# Designing a minibinder for an HTH arsR-type protein

The target is an HTH arsR-type domain-containing protein from Ignavibacteria.

Target sequence: MDDNAAFPDLLSKIFADKLNVEILCSLYDKNLCANAISSILNLEINELEQHLEILVQYNILTKIQNDSDVSYYLKEPKVCDSILMLKEALYKSIITKK

Starting binder: MKKLTKKEVRAAAQKVLDALRRVYREFIEEKVEEYYEEEGEEISDEEFEEIVDEVYDEQMERQKNPFEALYEVFVKLVEANQ

All structures and binding effects described here are computed, and none has been measured.

## The first two helices and the loop before them

What happens when the binder takes L4F in its opening loop and A19K in helix 1? It becomes far less likely to bind, by the model, so the starting design remains the reference, the best so far, on which swaps are made and judged. Originally, Leu4 touches the target's Pro8, and Ala19 nestles against target Phe15 and Ala16. Lysine may be too long and charged for that spot, but the variant cannot be placed reliably, and either swap could be responsible.

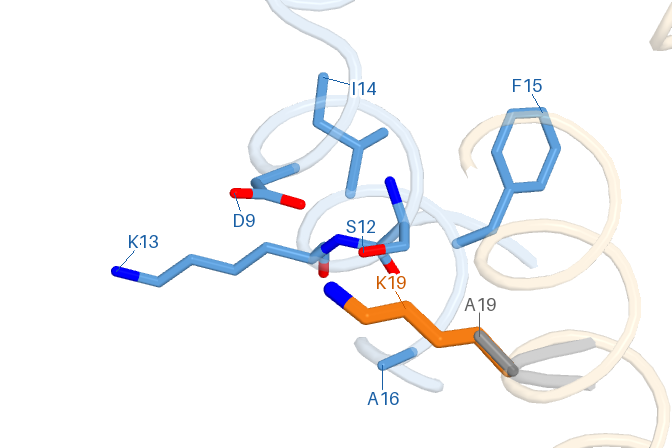
A19K overlaid on the reference pose near target Phe15 and Ala16, with the old side chain gray, the new one orange and target residues blue. These views use one predicted model apiece and draw its polar contacts as dashes; the text follows the consensus of the predictions, so the two can differ.

How does Q59L, in helix 2, fare? It is expected to hurt badly. The binder's Gln59 only grazes target Leu86, Ala89 and Leu90, whereas leucine rests on Ala89. Elsewhere, binder Glu54 gains a salt bridge to target Lys97, and binder Leu4 leaves target Pro8. These shifts do not readily explain so large a setback.

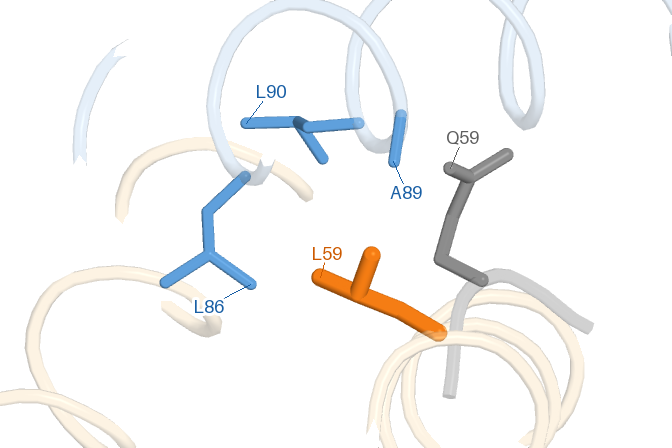
Q59L near target Leu86, Ala89 and Leu90, with the old binder overlaid on the new pose.

What about A19P with Y24W, both in helix 1? This variant is expected to be a much weaker binder. In the reference, Ala19 meets target Phe15 and Ala16, and Tyr24 meets target Leu86; the new contacts are too uncertain to read. Proline lacks the backbone hydrogen that helical bonding needs, so it could distort the helix, though its share of the damage is unknown.

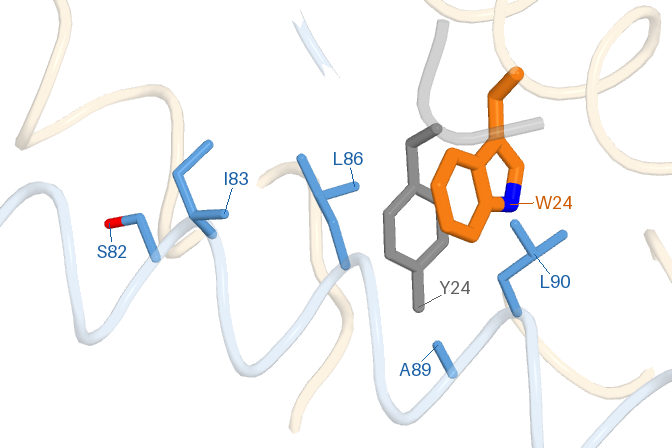
Y24W beside target Ile83, Leu86 and Leu90.

And Y24W alone? The model again finds binding far less likely. Where tyrosine leans on the target's Leu86, tryptophan also reaches Ile83, Lys87 and Leu90. However, binder Lys31 and Leu77 lose target Leu90 and Phe15, respectively, and binder Asn81 loses its hydrogen bond to target Asn59. The larger ring may gain local contact by unsettling the wider fit.

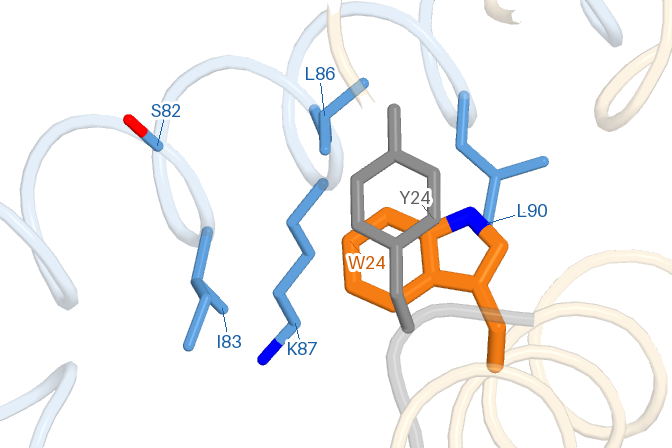
Y24W among target Ile83, Leu86, Lys87 and Leu90.

## Helix 3 and the surface around target Leu86

What follows from M1Q at the binder's tip plus L77K in helix 3? The pair is expected to hurt severely. Met1 has no lasting contact, but Leu77 sits against the target's hydrophobic Leu11, Phe15 and Ile60. Burying a charge there is a plausible cause, although the variant has no dependable pose and the swaps are not separated.

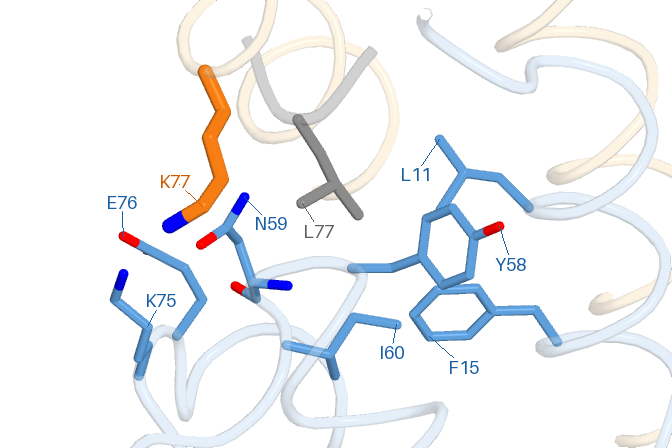
L77K overlaid on the reference pose near target Leu11, Phe15 and Ile60.

How does the binder respond to Q63Y in helix 2 and L70M in helix 3? A weaker binder is expected. Gln63 skims target Met85 and Leu86, while tyrosine settles on Leu86 and Ala89. Methionine trades Leu70's contact with target Val79 for Ser82 and Ile83. Losing Val79 might matter, but neither swap can be singled out.

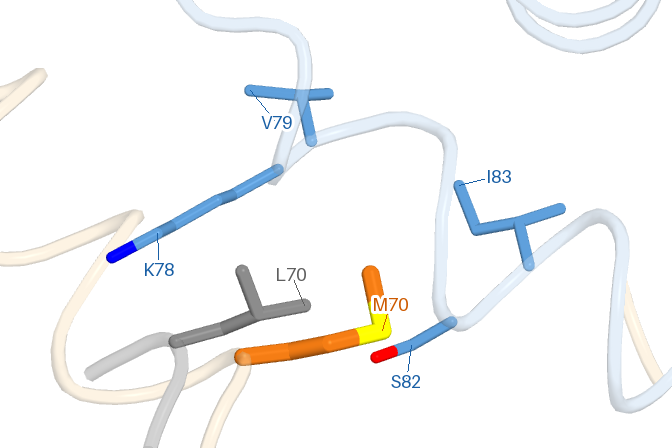
L70M near target Val79, Ser82 and Ile83.

What if Y24W comes with Q59Y? By the model, this variant is much less likely to bind than the reference. Tryptophan again spreads from target Leu86 onto Ile83, Lys87 and Leu90. The binder's Tyr59 turns glutamine's faint contacts with target Leu86, Ala89 and Leu90 into close ones, and hydrogen-bonds to Leu86's backbone. Added contact on this surface evidently does not ensure a better prediction.

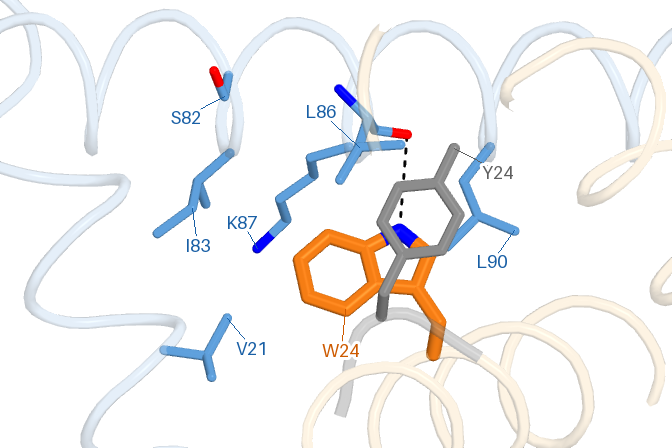
Y24W with target Val21, Ile83, Leu86, Lys87 and Leu90.

## Along helix 1 and beside it

What does F27K do? It is expected to hurt greatly, leaving the binder without a trustworthy pose. The binder's Phe27 lies across target Lys18, Val21 and Glu22. Charged residues have greasy stems that a ring can cover, so lysine probably sacrifices that fit while bringing a like charge near Lys18.

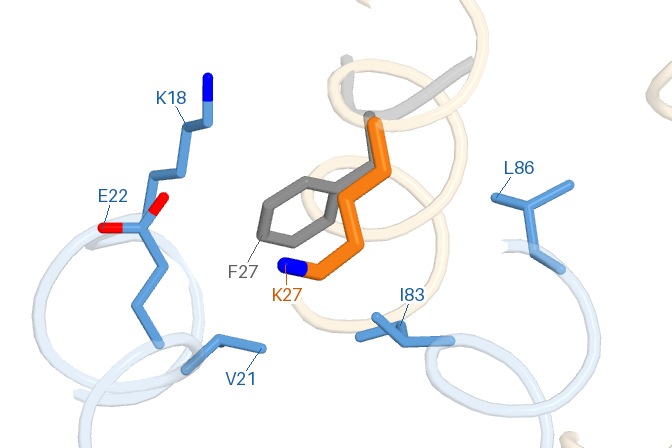
F27K overlaid on the reference pose near target Lys18, Val21 and Glu22.

Where do Y24I and Q63H lead? Together they make binding less likely in the model. Isoleucine keeps Tyr24's contact with target Leu86, and histidine replaces Gln63's light touch with packing on target Leu86 and Ala89. Target Leu90 passes from binder Lys31 to Gln59. The contacts offer no clear cause.

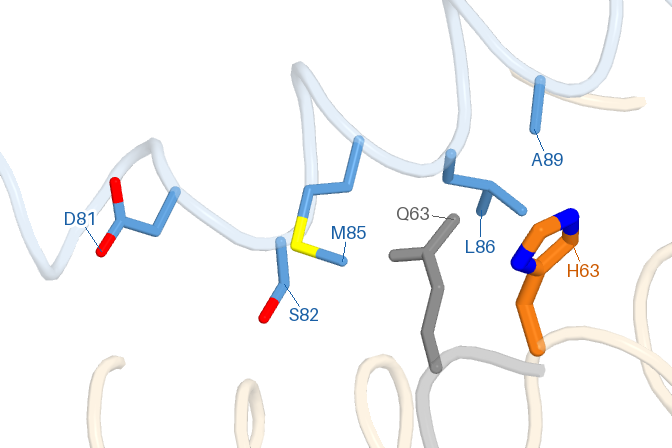
Q63H beside target Met85, Leu86 and Ala89.

How about A19P combined with F27N? The expected result is a far weaker binder. No reliable arrangement shows what becomes of Ala19's contacts with target Phe15 and Ala16, or Phe27's around target Val21. Proline could bend the helix, and small, polar asparagine could leave the ring's footprint uncovered.

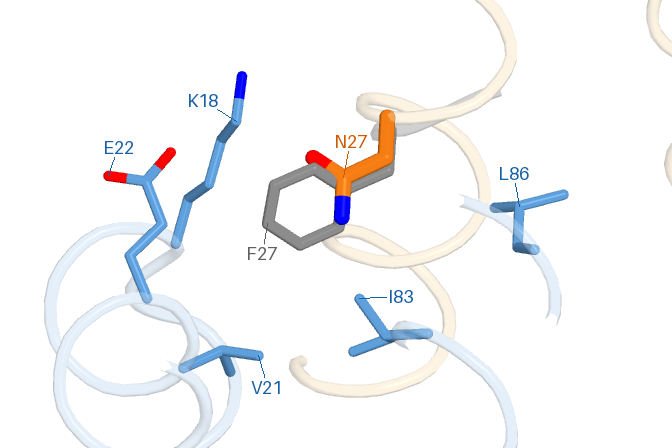
F27N overlaid on the reference pose near target Lys18, Val21 and Glu22.

What comes of V16I? It is expected to help, and this variant becomes the reference. Isoleucine touches the same target residues as valine, Leu11, Ser12 and Phe15, and its extra carbon may fill the space more snugly. Binder Leu4 moves from target Pro8 to Phe7, binder Ala19 reaches target Ser12, and binder Gln59 gains a hydrogen bond to target Ser93.

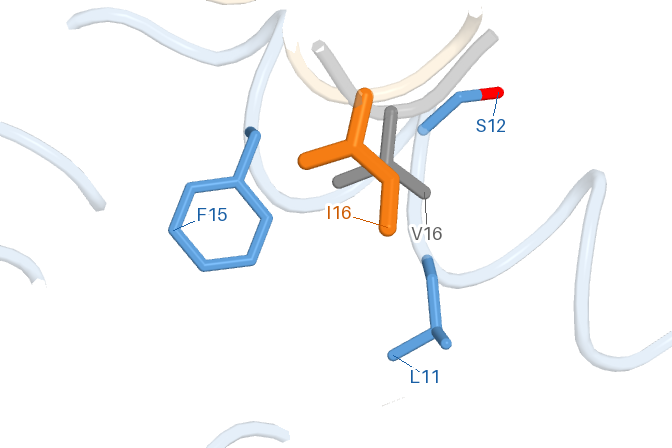
V16I against target Leu11, Ser12 and Phe15.

## Around the target's N-terminal helix

With Ile16 in place, what does L4I bring? Binding becomes far less likely, according to the model. The binder's Leu4 rests on target Phe7, while the isoleucine variant cannot be positioned with confidence. Isoleucine is the same size but branches nearer the backbone, which suggests that shape matters in this loop.

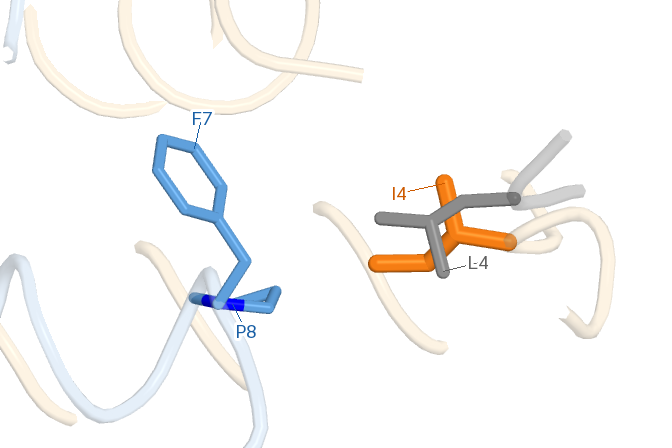
L4I near target Phe7 and Pro8.

How does helix 1 take K15P? The swap is expected to do substantial harm. It removes the lysine that forms a salt bridge with target Asp9, and no convincing pose emerges. Both the lost charge and proline's strain on the helix could contribute.

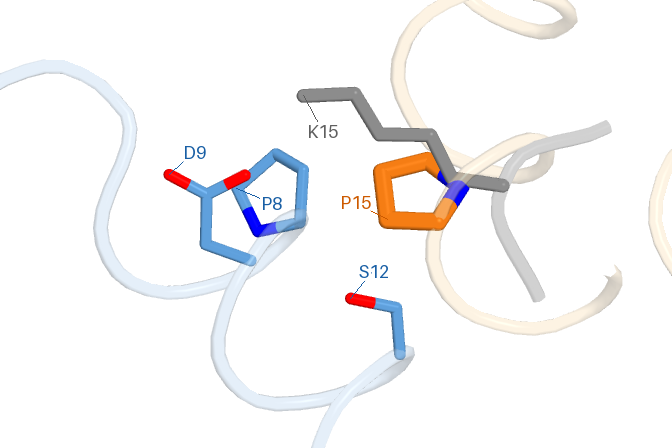
K15P overlaid on the reference pose near target Pro8, Asp9 and Ser12.

What is the effect of L77Q? A much weaker binder is predicted, with its placement uncertain. Glutamine puts a polar amide where leucine meets target Leu11, Phe15 and Ile60. Along with the earlier lysine variant, this suggests that the patch needs a hydrophobic partner and rejects even uncharged polarity.

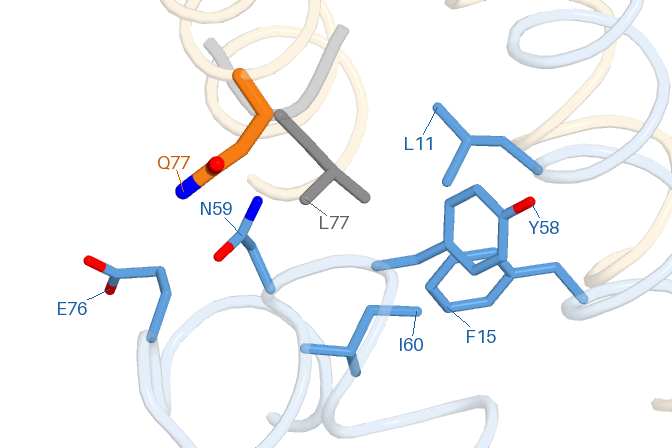
L77Q overlaid on the reference pose near target Leu11, Phe15 and Ile60.

## Helix 2 and the loop after it

What happens when Q59L is paired with the loop swap A69D? The variant is expected to be a stronger binder and becomes the reference, keeping both swaps alongside V16I. Leu59 exchanges glutamine's hydrogen bond to target Ser93 for hydrophobic contact with Ile94. Ala69 hardly reaches target Ser82, whereas aspartate forms a salt bridge with target Lys78.

The binder's rings shift too: Tyr24 gains target Ser82 and Ile83 but loses a hydrogen bond to Leu86's backbone, and Phe27 trades target Val21 for Ile83. Since Q59L alone fares badly in the starting design, the salt bridge is a tempting explanation. The background now includes Ile16, however, so the credit remains unassigned.

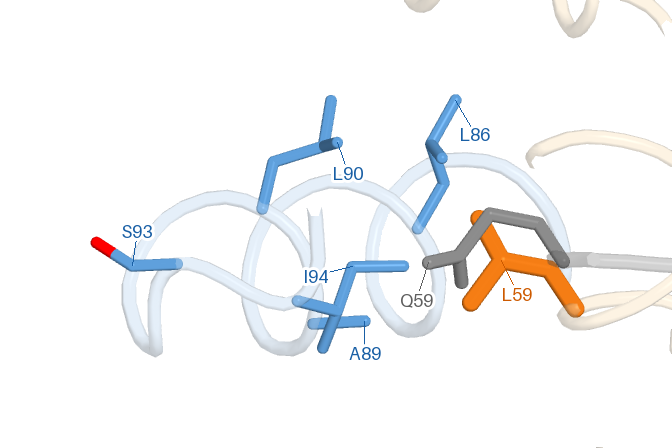
Q59L near target Leu90, Ser93 and Ile94.

What does N65G do in the same loop? The model makes this variant far less likely to bind. Neither asparagine nor glycine touches the target steadily, yet binder Ala19, Tyr24 and Phe27 lose target Phe15, Ser82 and Ile83, respectively, while other contacts form. Glycine's flexibility may loosen a loop that positions the helices.

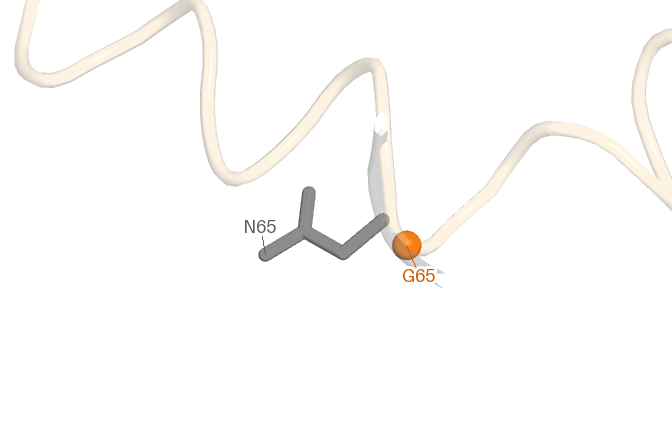
N65G, with no target residue close enough to be drawn.

How does the charge reversal K15E turn out? It is expected to hurt considerably. Lysine's salt bridge to target Asp9 disappears, and glutamate merely brushes target Ser12. Binder Tyr24 also loses target Ser82 and Ile83. Because glutamate suits helices, this result points to charge more directly than the proline swap does.

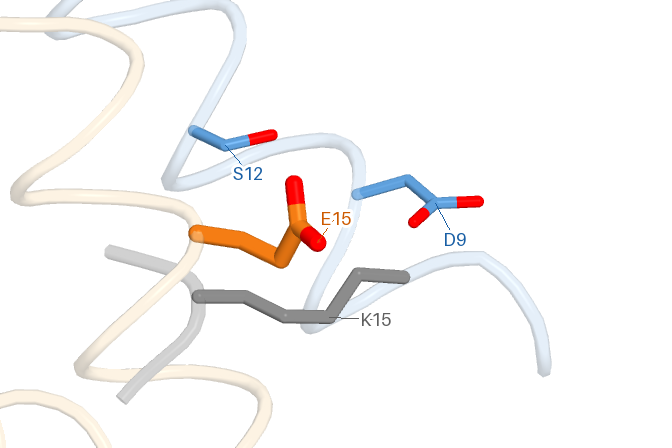
K15E beside target Asp9 and Ser12.

What about E54D, in helix 2? The variant is expected to be a weaker binder. Neither side chain keeps hold of the target, so contacts do not explain it. Aspartate's poorer tendency to form helices is one possibility.

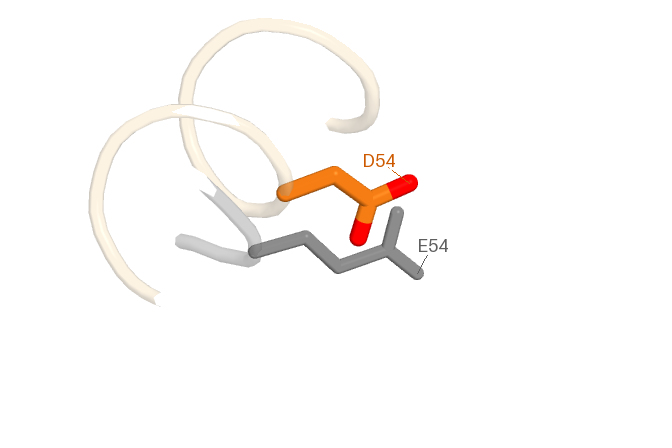
E54D, with no target residue near enough to appear.

## The whole interface

The best design carries V16I, Q59L and A69D. Its interface is modelled with confidence, and it is predicted to be far more likely to bind than the starting design.

Final binder: MKKLTKKEVRAAAQKILDALRRVYREFIEEKVEEYYEEEGEEISDEEFEEIVDEVYDELMERQKNPFEDLYEVFVKLVEANQ

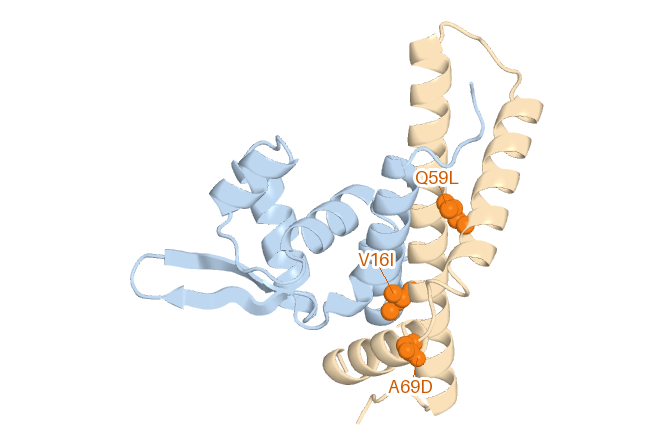
The final complex, with the target pale blue, the binder pale orange and side chains that differ from the start as orange spheres.

The predictions favor closely fitted hydrophobic side chains around the target's Leu11 and Phe15: the binder's Ile16, a small Ala19, Phe74 and Leu77. Nearby, binder Leu4 covers target Phe7 and Pro8. The binder's Tyr24 and Phe27 supply rings against target Ile83 and Leu86, and its Asn81 hydrogen-bonds to target Asn59 and the backbone of Tyr58.

Around that core, they favor complementary charges, most clearly binder Lys15 opposite target Asp9. Binder Glu30 pairs with target Lys18 in the same way. Binder Asp69 and Leu59, facing target Lys78 and Ile94, are supported only as a pair.

They argue against tryptophan at binder position 24, lysine at 27, polar residues at 77, an acid at 15, isoleucine at 4 and proline within helix 1. They also favor keeping Glu54 and Asn65, which may support the binder's shape without steadily touching the target.